# Fitting a nanobody to the aromatic face of a DUF995 protein

How do you grip a surface that mixes oily rings with charged groups? Our target, a DUF995 domain-containing protein from Burkholderiaceae, poses that problem. Its strands and loops present tyrosines, phenylalanines and tryptophans beside acidic side chains and backbone groups, so a binder must cover nonpolar surface without stranding polar atoms. Every structure and binding effect here comes from computation rather than experiment.

Target sequence: MIGVLLLAGAALAQTSPANKPIESTHRAGPNGLEGWIESYPFEDGQSYPTTLVIAQGRYVIRRIKGDPFVWRWMFWENGKQVAYQTGSLHFNLWCVLVDIPSGRELAHHDCYRELADDAPAWVKSLQDAR

Starting nanobody: EVQLVESGGGLVQAGGSLRLFCAASGFTVSSHNMAWLRQAPGKRREWVALIMSSGYKSYADSVKDRFTISRDNAKNTVSLQMNSLKPEDTAIYFCARFRINEILLWGQGTQVTVSS

Modelled complex:
């Protein structure tokens, strides 16, 4: 008993529970959907957006981890899909389209460079999303 | 004053393992966000793994479940354990200290070459 408590206490003391992620404002979508960003706030005064969370009703139905971060995002096709930007703004930026019911990636597009005029509509709309 | 120095690179056969080390001077690694990046010939530099000051870790999908980032506060180092290496992992690997929109400091890099 004593050895187990000491080991558990030591392990928990090495990982800070005060560094739990915080939520952005929840953004409503069609059909009772909502989405928000989980971010880690750090001593540099900035929050690091690591995860896009999609919920319907009271239940989280998708958690999309960034590679490594999630930036702009929006619901697409009346809430059947979600589009998001992921990457580091210094090295890469990908636009990704995901089917919400299945979680399957439907498409991706290089969004680091200036978009061509014939880029897909969902990619162009994502650049203007909040 | 502040520096990052990478070590531990080399030539290894596919399926093998290597451990990279990043020694920091002039600041405490556990108080900052640290990452491993890599750049293969003819490719853009990409992120590989990160460890936030909070202890939160994240990995690029291409290395997930094969690579492990960690830090040693007593030695003031960050390390990257690389297992099940593939030729696609061949690159110069860099240790970096970063903020959300900028890389504040990075080292000279260490070469990892994975042969078939």
């Amino acid at each position: 008993m004593i050895g187990v408590l000491l080991l558990a206490g030591a392990a928990l003391a090495q990982t800070s529970p005060a560094n739990k992620p915080i939520e952005s404002t929840h953004r409503a979508g069609p059909n009772g959907l909502e989405g928000w960003i989980e971010s880690y706030p750090f001593e540099d005064g900035q929050s690091y957006p690591t995860t896009l969370v999609i919920a319907q009703g009271r239940y989280v139905i998708r958690r999309i981890k960034g590679d490594p971060f999630v930036w702009r995002w929006m619901f697409w096709e009346n809430g059947k899909q979600v589009a998001y930007q992921t990457g580091s703004l210094h090295f890469n930026l990908w636009c990704v389209l995901v089917d919400i019911p299945s979680g399957r990636e439907l498409a991706h597009h290089d969004c680091y460079r200036e978009l061509a005029d014939d880029a897909p509509a969902w990619v162009k709309s994502l650049q203007d999303a909040r | 004053e502040v520096q990052l120095v990478e070590s531990g690179g080399g030539l290894v056969q596919a399926g093998g393992s290597l451990r990279l080390f990043c020694a920091a001077s002039g600041f405490t690694v556990s108080s900052h966000n640290m990452a491993w990046l890599r750049q293969a010939p003819g490719k853009r530099r990409e992120w590989v793994a990160l460890i936030m000051s909070s202890g939160y870790k994240s990995y690029a999908d291409s290395v997930k479940d094969r690579f492990t980032i960690s830090r040693d506060n007593a030695k003031n180092t960050v390390s990257l354990q690389m297992n099940s290496l593939k030729p696609e992992d061949t690159a110069i690997y860099f240790c970096a200290r970063f903020r959300i929109n900028e890389i504040l400091l990075w080292g000279q890099g260490t070469q990892v070459t994975v042969s078939s």

Numbering runs sequentially along each chain, without an antibody scheme. Replacements are always in the binder, and target residues are marked as such. Each variant is built on the running best and compared with it.

## Y56→I and I103→F

We begin with Y56 in CDR2, which rests against target Y40 and T50, and I103 in CDR3, which meets target F91. Replacing both is predicted to weaken binding. No reliable bound arrangement emerges, so we cannot tell whether removing one ring or adding the other is responsible.

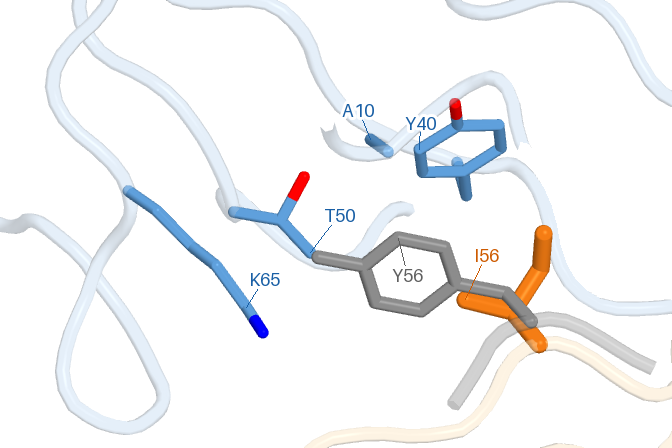
Y56→I near target Y40, T50 and K65, with the old side chain gray, the new one orange and target residues blue. These views use one predicted model apiece and draw its polar contacts as dashes; the description keeps to bonds found in a majority of the models.

## S54→Y and Y56→L

Both positions lie in CDR2, where S54 grazes target N19 and Y56 covers target Y40 and T50. This variant is expected to be a weaker binder. Its placement is uncertain, and leucine may substitute poorly for a flat ring, though the new tyrosine could also be at fault.

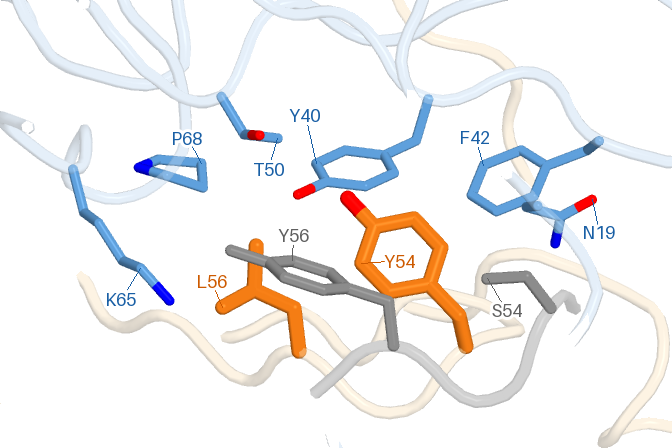
S54→Y and Y56→L, with target N19, Y40, F42 and T50.

## S54→Y and S58→Y

Now two CDR2 serines become tyrosines: S54, which brushes target N19, and S58, which just reaches target G66. The modelled interaction gets weaker, with no trustworthy docking. Perhaps the rings crowd the surface, but neither is tested alone.

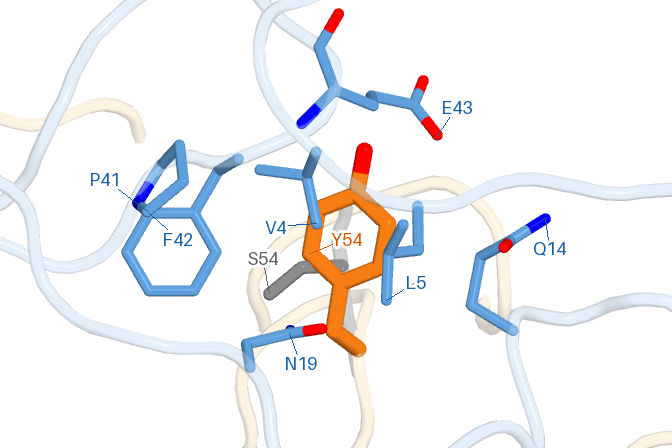
S54→Y, with target N19, P41, F42 and E43.

## F98→G and E102→Y

In CDR3, F98 leans on target Y48, while the backbone of E102 hydrogen-bonds to target H90. The pair of replacements is predicted to impair binding, and the complex is again poorly defined. Glycine removes a ring and may loosen the loop, although we cannot separate that from the tyrosine's effect.

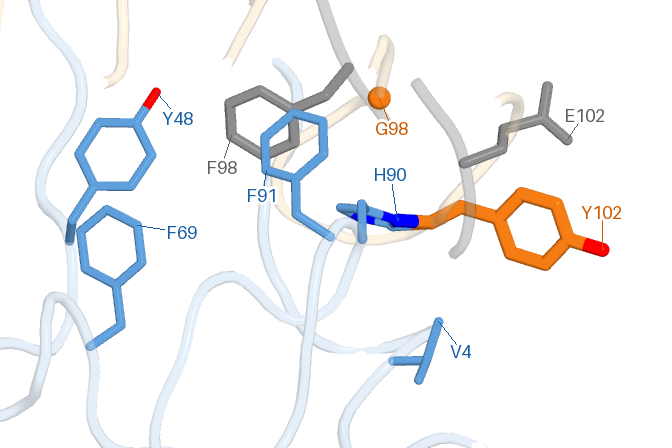
F98→G and E102→Y, with target Y48, H90 and F91.

## S53→Y

S53 in CDR2 makes only glancing contact with target F42. With tyrosine here, the modelled interface improves, and we have a new running best.

Y53 lies against target P41 and F42 and hydrogen-bonds to the backbone of that proline, while binder M52 picks up target Y40. The longer side chain probably reaches surface that serine leaves uncovered in this setting.

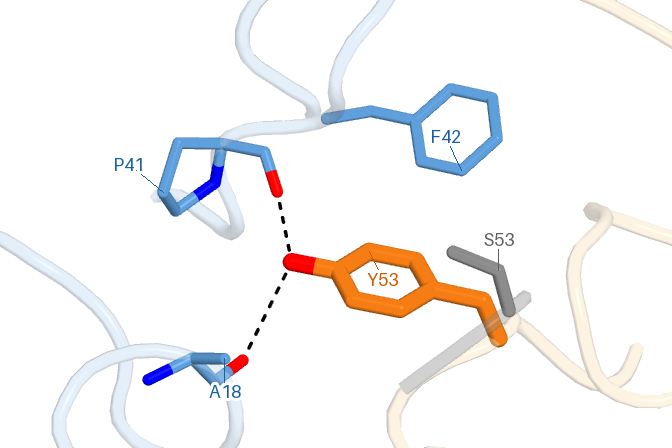
S53→Y beside target P41 and F42.

## M52→A

Next door in CDR2, M52 touches target Y40 and Y48. Trimming it to alanine is predicted to strengthen binding, so the replacement carries forward.

A52 and binder L50 now meet target F42, and binder S54 settles against target P41, hydrogen-bonding to its backbone. Y53 gives up its own bond there, and binder F98 leaves target Y48. A smaller side chain seems to let the loop seat closer to the target strand.

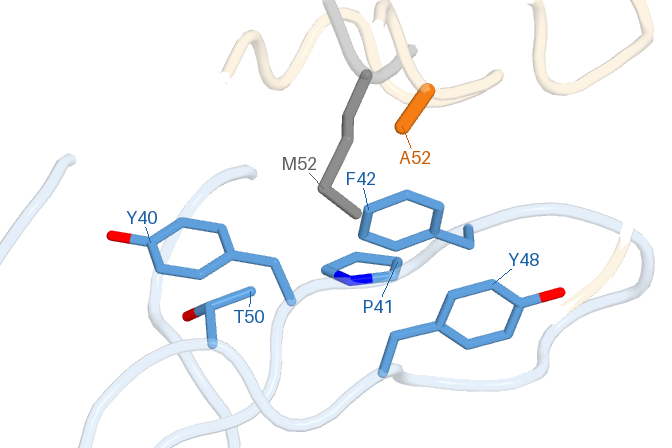
M52→A among target Y40, P41, F42 and Y48.

## S58→I and I100→N

S58 in CDR2 skims target K65 and P68. I100 in CDR3 nestles against target Y48 and W71, with a backbone hydrogen bond to that tyrosine. After both replacements, the modelled interface deteriorates sharply.

I58 reaches target F42, but binder L50 loses it, and binder Y56 leaves target T50. N100 keeps the backbone bond and adds a hydrogen bond to target Q46, yet no longer covers the two rings. Lost nonpolar contact is a plausible cost, though either replacement could contribute.

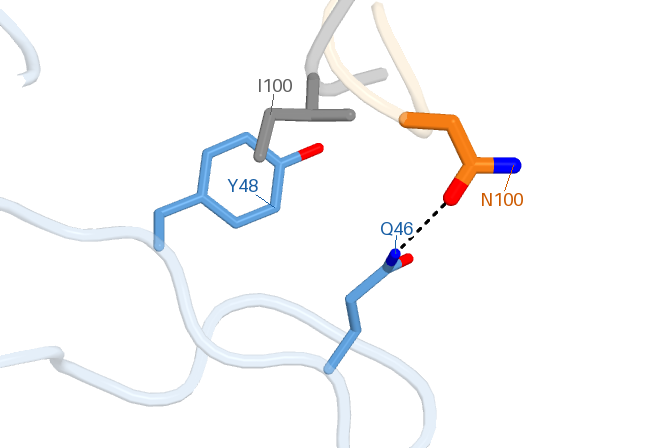
I100→N near target Q46 and Y48, with the old binder laid onto the new pose.

## Y56→F

Y56 in CDR2 now spans target Y40, F42 and T50, and phenylalanine removes only its hydroxyl. We get what is expected to be a much weaker binder, with no dependable bound position. The hydroxyl appears to matter, although the contacts show no hydrogen bond that would explain why.

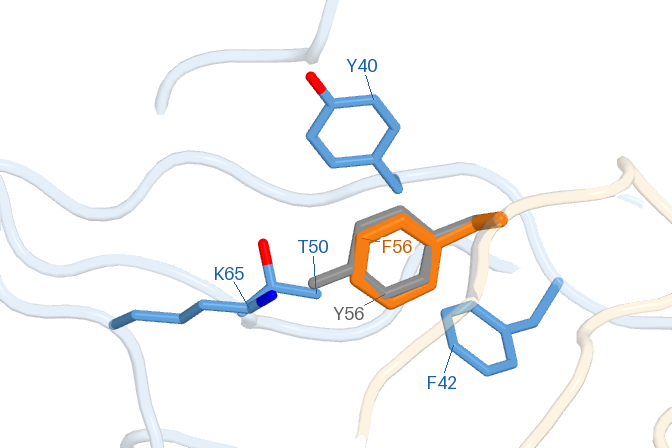
Y56→F near target Y40, F42 and T50, with the variant laid onto the earlier design's pose.

## I100→L and N101→D

In CDR3, I100 contacts target Y48 and W71, and the backbone of N101 hydrogen-bonds to target H90. Together these replacements are predicted to improve binding, and both enter the running best.

L100 preserves the isoleucine's contacts. D101 tucks against target F69, W71 and S88, hydrogen-bonding to that serine and to the backbone of target L89. Elsewhere, binder S54 pairs backbones with target F42. A carboxylate suits a loop offering hydrogen-bond donors, but this variant alone cannot divide the credit.

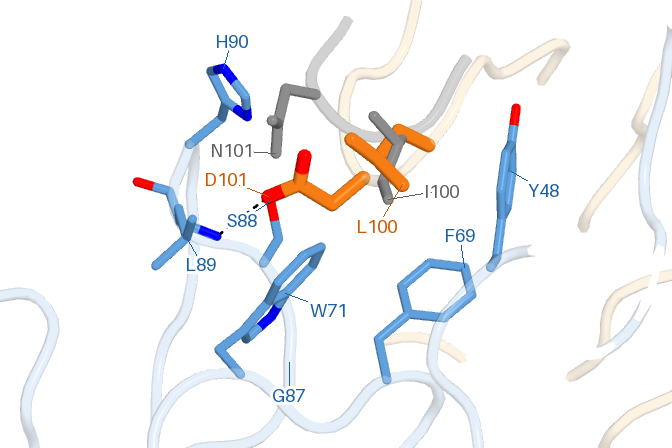
N101→D and I100→L, with target Y48, F69, W71, S88 and L89.

## H32→N

H32 in CDR1 has no lasting contact with the target. With asparagine in its place, the modelled interaction gets far weaker.

N32 makes no lasting contact either, but binder R44 loses a hydrogen bond to target N92, binder W47 leaves target F91, and D101 loses its backbone bond to target S88. Any effect is presumably indirect, and local contacts do not explain it.

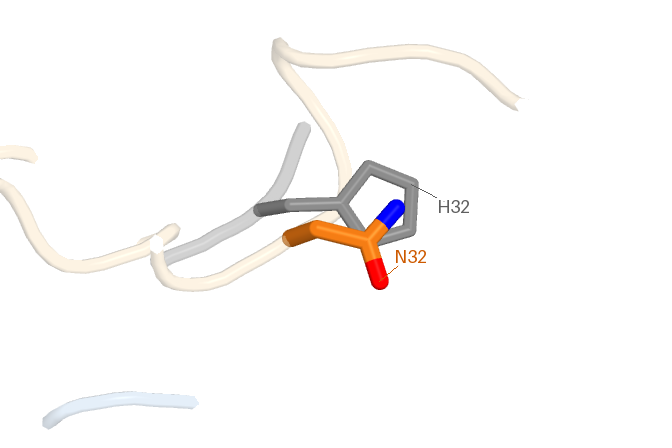
H32→N, with no target residue close enough to be drawn.

## D101→N

D101 in CDR3 sits against target F69 and W71 and hydrogen-bonds to target S88 and L89. Returning it to asparagine, with L100 retained, is predicted to impair binding severely.

N101 merely touches target L89, and the hydrogen bonds are gone. This isolates the aspartate's importance. The two side chains have similar shapes, so the likely advantage is a charged group that accepts hydrogen bonds through both oxygens.

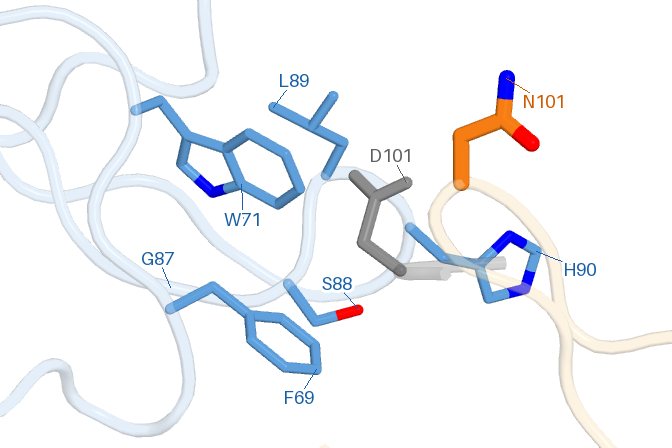
D101→N, with target F69, W71, S88 and L89.

## I103→T

I103 in CDR3 presses on target F91. With threonine there, the modelled interface deteriorates greatly.

T103 only brushes target H90, and binder D101 slips off target F69 and W71. Threonine is branched like isoleucine but shorter and more polar, so it probably cannot maintain the nonpolar contact that steadies this loop.

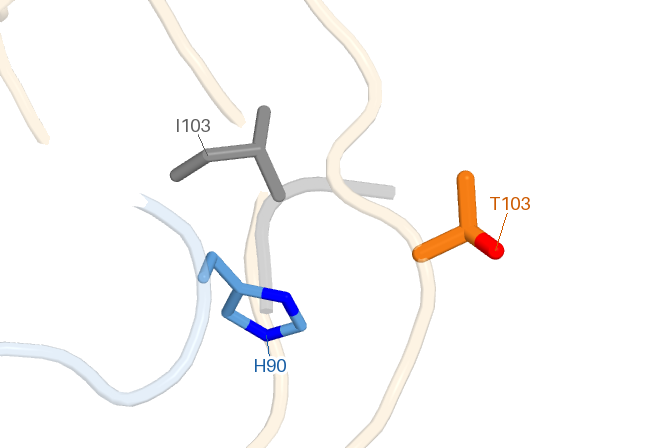
I103→T near target H90, with the old binder laid onto the new pose.

## Y53→S and E102→R

By now Y53 in CDR2 rests on target E43, and E102 in CDR3 lies against target H90. This variant is expected to be a stronger binder and becomes the running best.

S53 keeps the contact with target E43 and forms a backbone-to-backbone hydrogen bond with target F42. R102 still touches target H90, without a salt bridge. With A52 in place, the tyrosine's reach may no longer be useful, though this comparison isolates neither replacement.

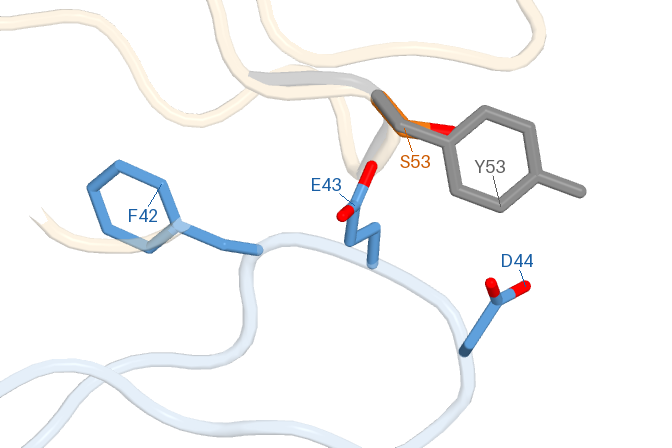
Y53→S beside target F42, E43 and D44.

## H32→N and R102→E

H32 in CDR1 now grazes target E43, while R102 in CDR3 contacts target H90. Predicted binding is essentially unchanged, and the running best stays.

E102 keeps that contact, N32 has no steady partner, and binder R99 loses its salt bridge to target D44. This variant differs from the earlier H32→N variant only in having serine at 53, yet fares much better. That points to S53 as helpful and suggests that the charge at 102 matters little.

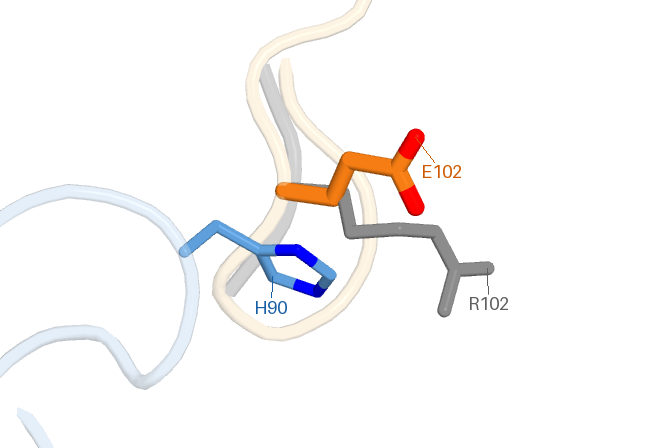
R102→E beside target H90.

## N33→M and L100→D

N33 in CDR1 touches target F42 and hydrogen-bonds to target E43 and Y48. L100 in CDR3 covers target Y48 and W71. Replacing both is predicted to weaken binding drastically, and no convincing complex results. Methionine cannot reproduce the amide's hydrogen bonds, and aspartate brings charge to an aromatic patch, so either could explain the loss.

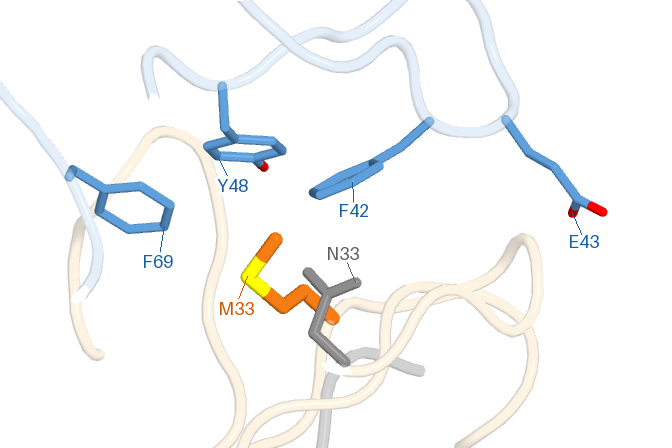
N33→M, with target F42, E43, Y48 and F69.

## S53→F and D101→T

S53 in CDR2 pairs backbones with target F42 and touches target E43, while D101 in CDR3 hydrogen-bonds to target S88, L89 and H90. With these replacements, the modelled interaction gets much weaker.

F53 retains the serine's contacts. T101 touches target W71 and L89 and makes a backbone bond to target H90, but loses the bonds to target S88 and L89. Given the result for D101→N, the missing carboxylate is the likelier cause.

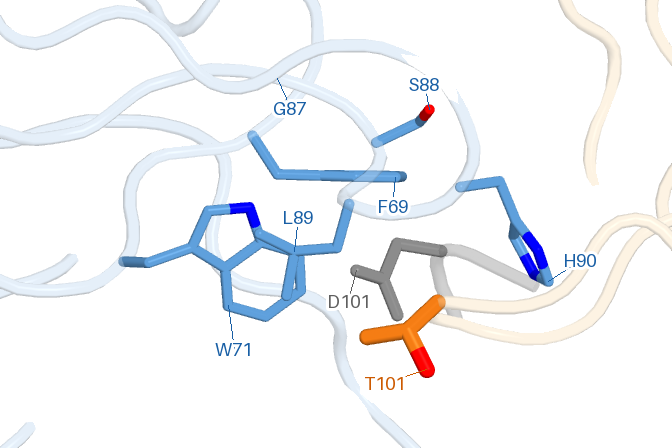
D101→T, with target W71, S88, L89 and H90.

## What this target wants from a binder

The overall best carries M52→A, I100→L, N101→D and E102→R, with position 53 back at serine. It is expected to be a far stronger binder than the start, and its interface is modelled with confidence.

Final nanobody: EVQLVESGGGLVQAGGSLRLFCAASGFTVSSHNMAWLRQAPGKRREWVALIASSGYKSYADSVKDRFTISRDNAKNTVSLQMNSLKPEDTAIYFCARFRLDRILLWGQGTQVTVSS

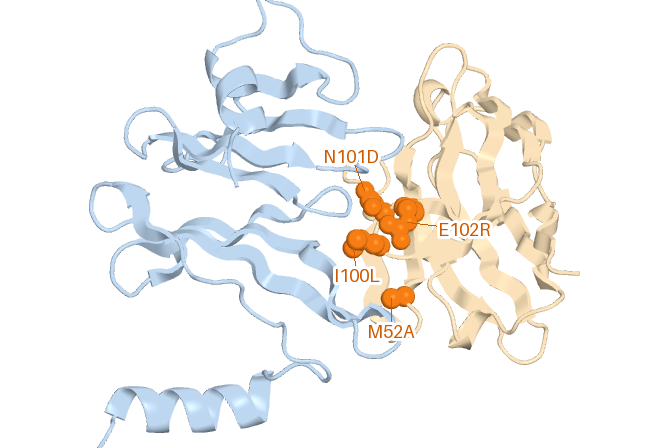
The whole final complex, with the target pale blue, the binder pale orange and side chains that differ from the start as orange spheres.

The predictions favor a compact CDR2. Alanine at 52 sits against target F42, serines at 53 and 54 hydrogen-bond to the target's backbone, and position 56 needs tyrosine, hydroxyl included.

In CDR3, they favor aspartate at 101 for the target's S88 to H90 loop, with aliphatic side chains nearby: leucine or isoleucine at 100 against target Y48 and W71, and isoleucine at 103 against target F91. Position 102 appears to accept either charge.

Around this core, binder L37, R45 and W47 help enclose target F91, and binder N33 hydrogen-bonds to target E43 and Y48. Binder R99 forms salt bridges with target E43 and D44, as binder R44 does with target D110. None of these supporting positions is tested alone.

The predictions argue against losing the carboxylate at 101, the tyrosine at 56 or the nonpolar contact at 103. Polar side chains at 100 and bulky ones at 54 or 58 also look unfavorable, though that evidence comes only from paired replacements.